# Mutating a minibinder against CutA

The target was the periplasmic divalent cation tolerance protein CutA from Colwellia.

Target sequence: MTSLYYIALTTCPNIEVATSIAQGAVKQQLTACVNIIPNIHSVYQWQGEIETDNELLLVMKTEQQTLKTLELFIMQQHPYETPEFICMNIESGAQAYLDWITNSLKK

Starting binder sequence: QNKKTASIEVDIKMDPDRTYVPVAFQDPKTKEARVWVYERNPEHPRKPKEIHVENKEPLTEDYKPVKVGAIKGKDNGGELGVLKIEFDKNQ

Co-folded model of the target and the binder:
Amino acid sequence: MTSLYYIALTTCPNIEVATSIAQGAVKQQLTACVNIIPNIHSVYQWQGEIETDNELLLVMKTEQQTLKTLELFIMQQHPYETPEFICMNIESGAQAYLDWITNSLKK
Amino acid sequence: QNKKTASIEVDIKMDPDRTYVPVAFQDPKTKEARVWVYERNPEHPRKPKEIHVENKEPLTEDYKPVKVGAIKGKDNGGELGVLKIEFDKNQ
């Protein structure tokens, strides 16, 4: 881990859920920005069958110290039984943008 | 003068062994508020049941949804439970 900044990912079944989660997370200052990427195809195995779903991908920019609170928010707001929540460290970025992430988050 | 929030109430039958997730959305173009209630599906990680699609009545401009989060069902003796979904007014 080389920085305190993170991308967190979750997927949503439709634009209504995606928009609700994104707006709520930003409003509670758990993420600085959420990109909503529509029309993803999710392919996975469940109970021995290959399933394919159309979903939306949410790309959330945040900080290490906010990750647990963001995860809890996702688990409380998401209609899936087992929502995706995975995180990746941001190794580097434009400093002004990274500073903006810090300034957008709840202390 | 003006209220900070507006609300929509949704009547649903609840199962105390299930979890319900209200999802509120205001279309940024039309300002129409929409409310969905999902029942989490313990039998599938990604396929919740949509229980009821509620009222699309327009709210005042610039409101944003405020969610109550996941709610465990209650045994209301066969009666409907009420979920209140709030929208914050933008300042």

All structures and changes in binding were predicted by computer, and none was measured in an experiment.

## Step 1: Tyrosine in place of Phe25, aspartate in place of Tyr38

Predicted binding was weaker, so the starting design remained the running best. Binder Tyr38 had hydrogen-bonded to target Asn14 and rested against target Val17 and Pro79, whereas the short aspartate reached only the proline. Binder Tyr25 kept phenylalanine's contacts with target Glu16 and Thr19, making position 38 the likelier cause.

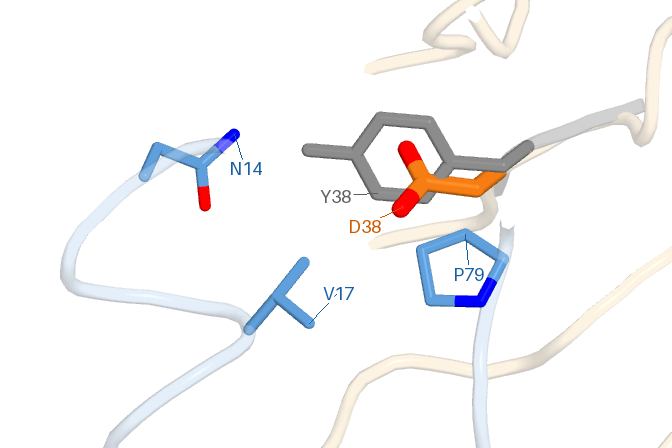
Aspartate in place of Tyr38 near target Asn14, Val17 and Pro79, with the old side chain gray, the new one orange and target residues blue. The close-ups each come from a single predicted structure, whose polar contacts are dashed; the description keeps to bonds found in a majority of the models.

## Step 2: Tyrosine in place of Phe25 and Trp36, histidine in place of Lys64

Predicted affinity increased, and all three mutations entered the running best. Both tyrosines preserved packing against target Glu16, and binder Tyr25 also met target Thr19. Binder His64 lay against target Lys27, where lysine had made no lasting contact, perhaps because like charges repel. Binder Lys47 also gained a salt bridge to target Asp53. No single mutation could be credited.

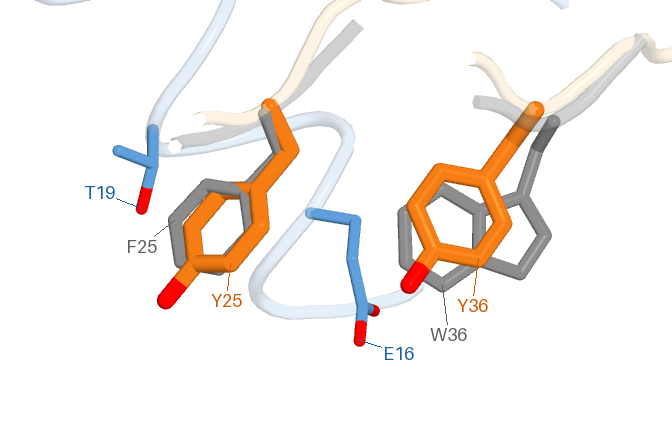
Tyrosine in place of Phe25 and Trp36, beside target Glu16 and Thr19.

## Step 3: Histidine in place of Val21, asparagine in place of His44, lysine in place of His64

The predicted effect was strongly negative, and the mutations were dropped. Binder Val21 had nestled against target Gln77, His78 and Pro79, while binder His44 had touched target Tyr44 and Trp46 and hydrogen-bonded to target Glu51. Disturbing either patch could have mattered, but the variant could not be placed reliably on CutA, leaving its contacts unknown.

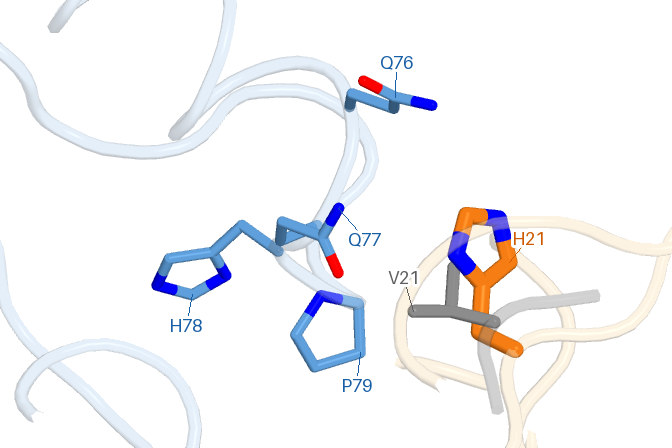
Histidine in place of Val21, with target Gln77, His78 and Pro79.

## Step 4: Alanine in place of Val21, leucine in place of Arg46, glutamate in place of Lys67

This combination was predicted to be damaging and was set aside. Binder Ala21 reached only target Pro79. Binder Leu46 still touched target Tyr44 but lacked arginine's packing against target Tyr80 and salt bridge to target Glu55. These losses probably outweighed the gains, which included contact between binder Glu67 and target Gln77.

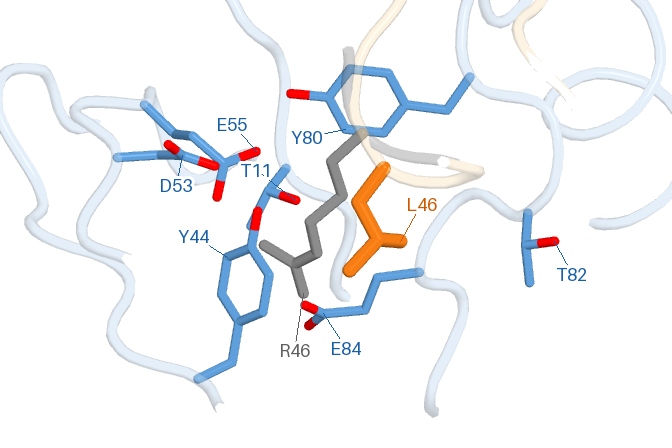
Leucine in place of Arg46, near target Tyr44, Glu55 and Tyr80.

## Step 5: Aspartate in place of Glu43, leucine in place of Lys67

Predicted binding was stronger, and this variant became the running best. Binder Lys67 had lacked a stable partner in the previous running best, whereas leucine settled against Phe73 and Gln77 on a target helix. Covering an aromatic ring with a nonpolar side chain plausibly helped, although the mutation was not tested alone. Binder Asp43, like the glutamate, only grazed target Trp46 and Gln47.

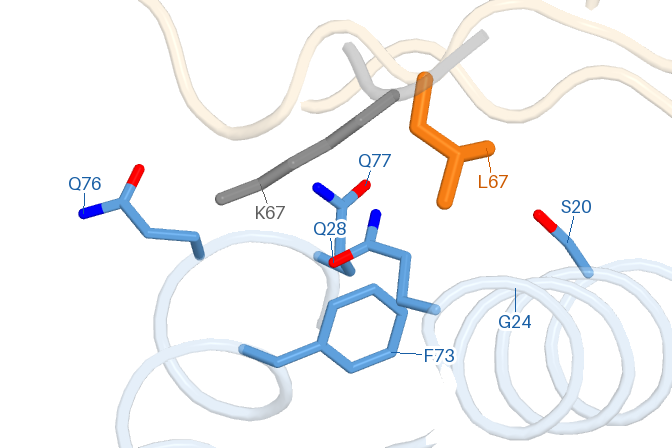
Leucine in place of Lys67, beside target Phe73 and Gln77.

## Step 6: Methionine in place of Tyr25, alanine in place of Asn41, glycine in place of Asp43

Predicted affinity decreased, leaving the running best unchanged. Binder Met25 held on to target Glu16 but lost target Thr19, suggesting that a ring spanned this helix surface better. Binder positions 41 and 43 were marginal contacts before and after, though glycine may have loosened their loop.

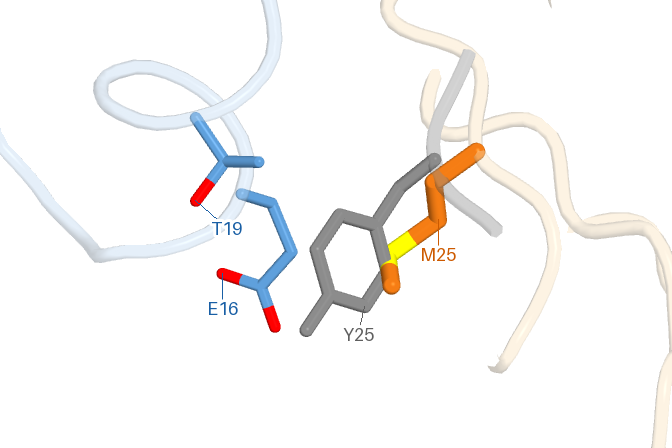
Methionine in place of Tyr25, with target Glu16 and Thr19.

## Step 7: Phenylalanine in place of Val21, aspartate in place of Asn41, asparagine in place of His44

Predicted binding was much weaker, and nothing was kept. No trustworthy model of the complex emerged. As in step 3, a ring had replaced binder Val21 beside target Gln77 to Pro79, and asparagine had replaced the binder histidine beside target Trp46. Crowding at one site could therefore not be separated from lost packing at the other.

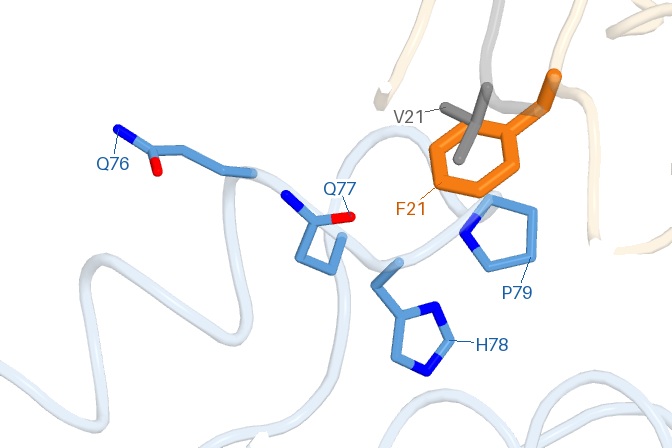
Phenylalanine in place of Val21, with target Gln77, His78 and Pro79.

## Step 8: Glutamine in place of Met14, arginine in place of Tyr25, glycine in place of Leu67

The predicted effect was negative, so the running best stood. Without a side chain, binder Gly67 gave up the packing against target Phe73 and Gln77, and binder Arg25 merely brushed target Glu16 and Thr19. Either loss could have contributed. Binder position 14 had no consistent partner in either form.

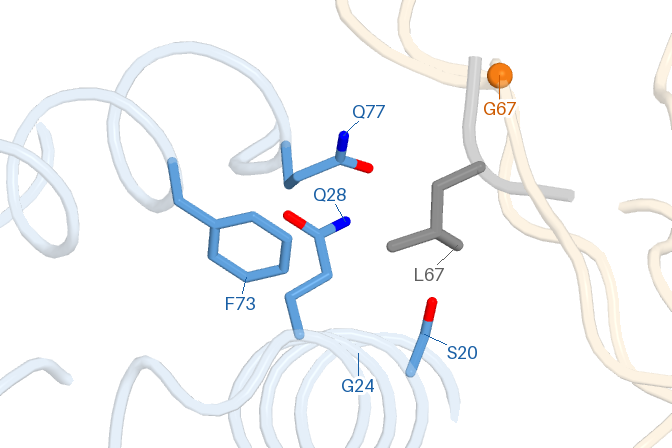
Glycine in place of Leu67, near target Phe73 and Gln77.

## Step 9: Leucine in place of Tyr38, threonine in place of Pro42, histidine in place of Lys47

These mutations lowered predicted affinity and were discarded. Binder Leu38 kept target Pro79 but lost target Asn14 and Val17, as aspartate had, suggesting that tyrosine's reach and hydroxyl mattered. Binder His47 traded a salt bridge with target Glu51 for hydrogen bonds to target Tyr44 and Asp53. Binder position 42 stayed peripheral.

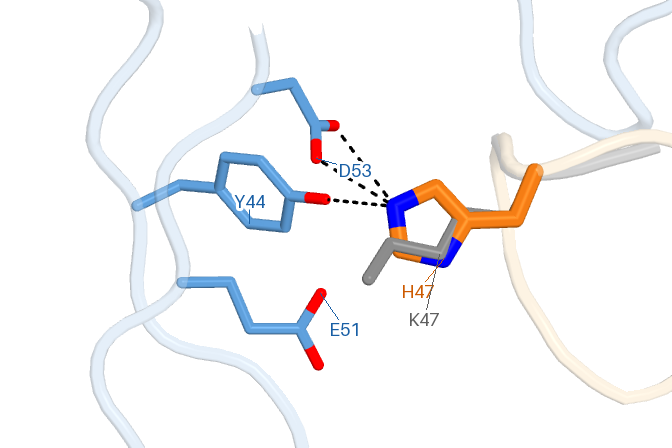
Histidine in place of Lys47, among target Tyr44, Glu51 and Asp53.

## Step 10: Leucine in place of Val23, glutamate in place of Arg46, alanine in place of Pro48

Predicted affinity decreased sharply, and the variant was rejected. Binder Arg46 had formed salt bridges with target Asp53 and Glu55, which a negative glutamate could not replace. Binder Leu23 met target Pro79 instead of Val17, while binder Ala48 kept target Tyr80 but lost Pro79. Both charge and fit probably suffered.

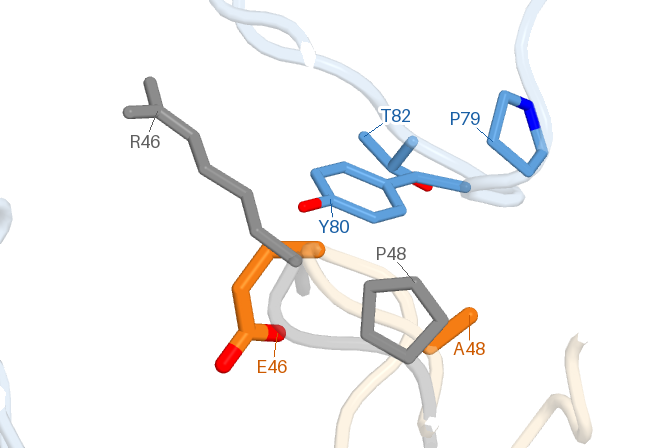
Glutamate in place of Arg46 and alanine in place of Pro48 near target Pro79, Tyr80 and Thr82, with the old binder overlaid on the new pose.

## Step 11: Alanine in place of Val21, leucine in place of Ala24, valine in place of Tyr25

This set was predicted to be severely damaging and went no further. Binder Ala21 lost target Gln77 and His78, and binder Val25 lost target Thr19. Binder Leu24 made a backbone hydrogen bond to target Ser20, but that apparently could not offset thinner packing along the same binder strand.

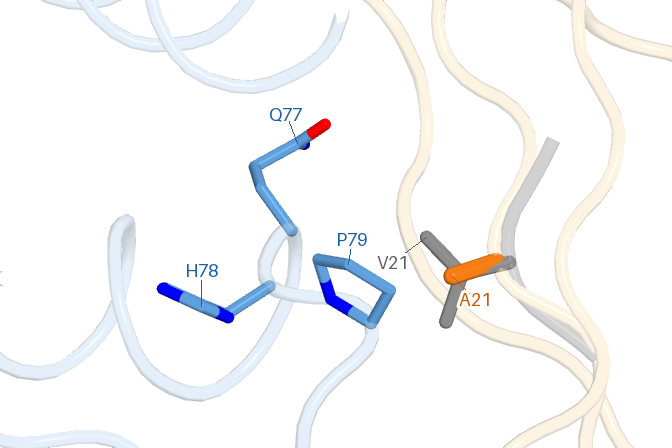
Alanine in place of Val21, beside target Gln77, His78 and Pro79.

## Step 12: Tryptophan in place of Tyr38, glutamate in place of Arg46, asparagine in place of His64

Predicted binding was far weaker than for the running best, which was retained. Binder Glu46 sat close to target Asp53 and Glu55, probably turning attraction into repulsion. Binder Trp38 packed broadly against target Pro13, Asn14, Val17 and Pro79 but lacked tyrosine's hydrogen bond, and binder Asn64 scarcely reached target Lys27.

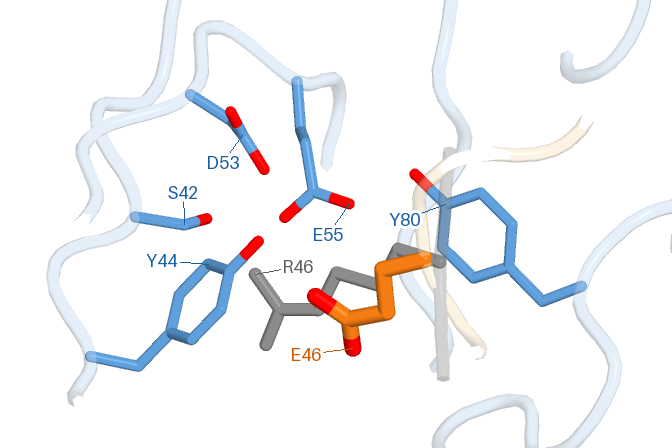
Glutamate in place of Arg46, near target Asp53, Glu55 and Tyr80.

## Step 13: Tyrosine in place of Arg40 and His64

The pair had a large negative predicted effect and was dropped. Binder Arg40 had hydrogen-bonded to the backbone of target Met75, His78 and Tyr80. Tyrosine packed against target Pro79, Tyr80 and Glu81 without those bonds. This was the likelier cause, since a lone hydroxyl cannot match arginine's array of donors, and binder Tyr64 still touched target Lys27 while adding Gln23.

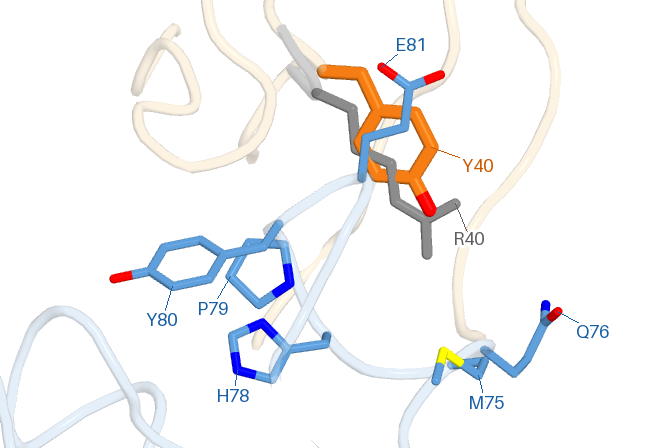
Tyrosine in place of Arg40, with target Met75, His78, Pro79 and Tyr80.

## Step 14: Glutamine in place of Tyr25, arginine in place of Asn41, serine in place of Pro48

Predicted affinity fell, and the running best held. Binder Gln25 only skimmed target Glu16 and Thr19, and binder Ser48 lost proline's contact with target Tyr80. In both places, a polar side chain seemed a poor substitute for a ring. Binder Arg41 stayed at the fringe, near target Glu81.

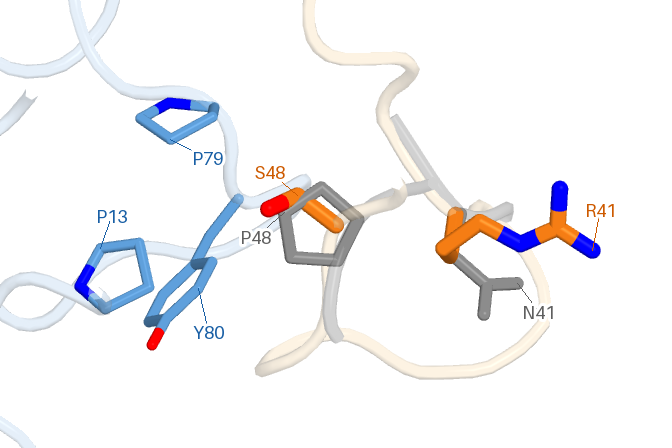
Serine in place of Pro48 and arginine in place of Asn41, with target Pro13, Pro79 and Tyr80.

## Step 15: Aspartate in place of Val21, glutamine in place of Arg40, isoleucine in place of Val68

Much weaker predicted binding ruled this variant out. Binder Gln40, shorter than arginine and uncharged, made none of the hydrogen bonds to the target backbone. Binder Asp21 touched only target Pro79 and put a charge where valine had packed, probably adding to the cost. Binder position 68 still hardly met target Gln77.

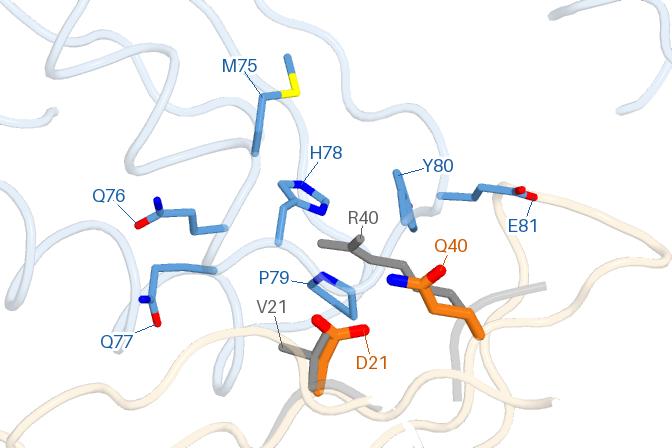
Glutamine in place of Arg40 and aspartate in place of Val21, along target Met75 to Glu81.

## Step 16: Tryptophan in place of Tyr36, lysine in place of Glu79 and Asp88

The mutations were predicted to be advantageous, and all three joined the running best. The contacts did not explain the gain. The restored binder Trp36 leaned on target Glu16 just as tyrosine had, and binder positions 79 and 88 had no persistent partners immediately before or after. Added positive charge might have suited this acidic site at a distance.

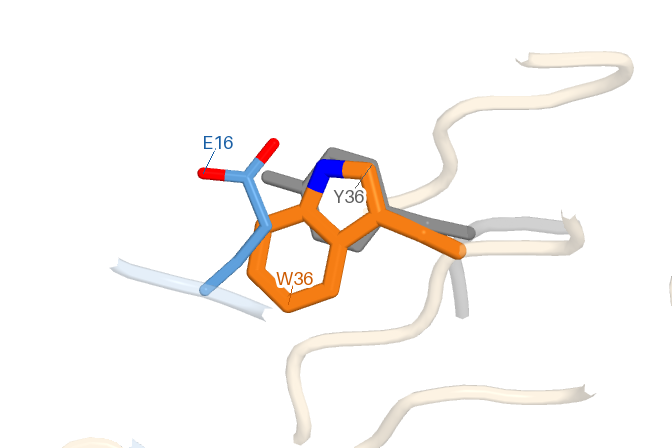
Tryptophan in place of Tyr36, beside target Glu16.

## Step 17: Isoleucine in place of Val21, leucine in place of Arg40, histidine in place of Lys47

Predicted affinity dropped steeply, so none was carried forward. Binder Ile21 preserved valine's contacts, and binder His47 replaced a salt bridge to target Asp53 with a hydrogen bond. Binder Leu40 touched target Pro79, but its side chain could donate no hydrogen bonds, again pointing to the lost arginine.

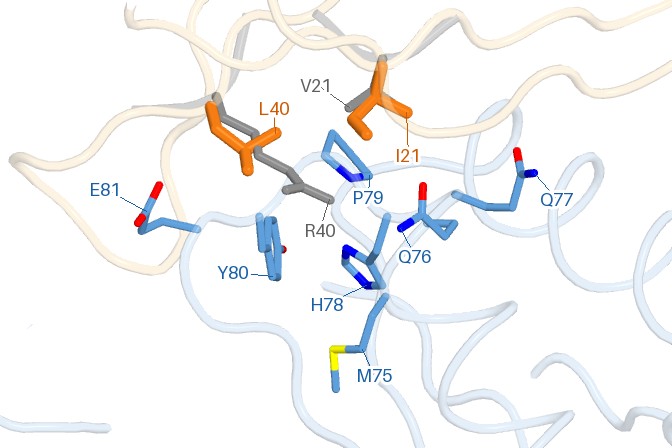
Leucine in place of Arg40 and isoleucine in place of Val21, along target Met75 to Glu81.

## Step 18: Serine in place of Val21, isoleucine in place of Arg46, methionine in place of Ala70

The predicted effect was heavily negative, and the running best stayed. Binder Ile46 still packed against target Tyr44 and Tyr80 but lost the salt bridges to target Asp53 and Glu55, suggesting that packing alone was insufficient. Binder Ser21 also lost target Gln77 and His78. Binder Met70 retained the hydrogen bond between its backbone and that of target Gln76.

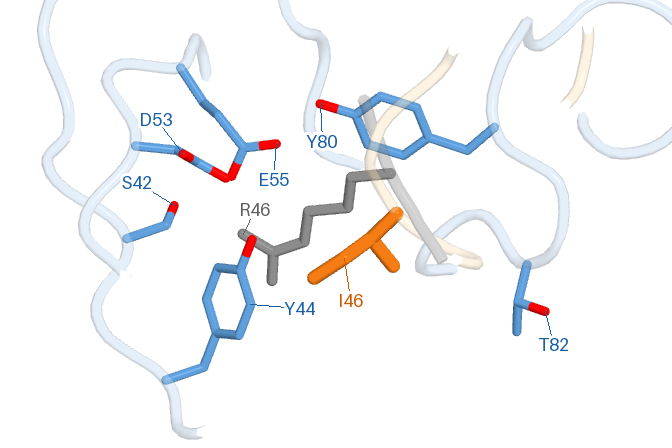
Isoleucine in place of Arg46, near target Tyr44, Asp53, Glu55 and Tyr80.

## The final design

The overall best came from step 16, with a confidently modelled interface and far stronger predicted binding than the start. It carried tyrosine in place of Phe25, aspartate in place of Glu43, histidine in place of Lys64, leucine in place of Lys67, and lysine in place of both Glu79 and Asp88.

Final binder sequence: QNKKTASIEVDIKMDPDRTYVPVAYQDPKTKEARVWVYERNPDHPRKPKEIHVENKEPLTEDYHPVLVGAIKGKDNGGKLGVLKIEFKKNQ

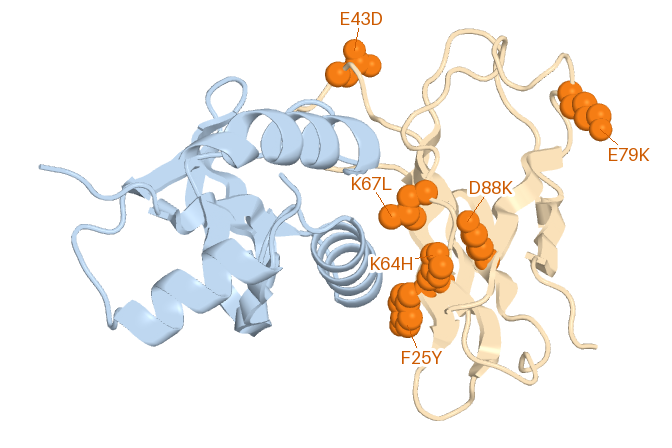
The final complex, with the target pale blue, the binder pale orange and side chains that differ from the start as orange spheres.

## What CutA wanted from a binder

Because mutations came in groups, preferences at single positions remained inferences. The predictions most clearly favored two arginines in a binder loop: Arg40 to donate hydrogen bonds to the target backbone at Met75, His78 and Tyr80, and Arg46 to pair with target Asp53 and Glu55. Every variant lacking either had weaker predicted binding. In the same loop, the favored designs kept His44 and Pro45 against target Trp46, Lys47 near the target's acidic residues, and Pro48 against target Pro79 and Tyr80.

Elsewhere on the binder, the predictions favored a compact, branched nonpolar residue at 21 against target Gln77 to Pro79, an aromatic ring at 25 across target Glu16 and Thr19, and tyrosine at 38 to reach target Asn14 and Val17. Histidine at 64 beside target Lys27 and leucine at 67 against target Phe73 each accompanied a predicted gain.

The predictions argued against acidic or purely nonpolar residues at binder position 46, very small residues or rings at 21, and giving up the rings at 25, 38, 44 or 48.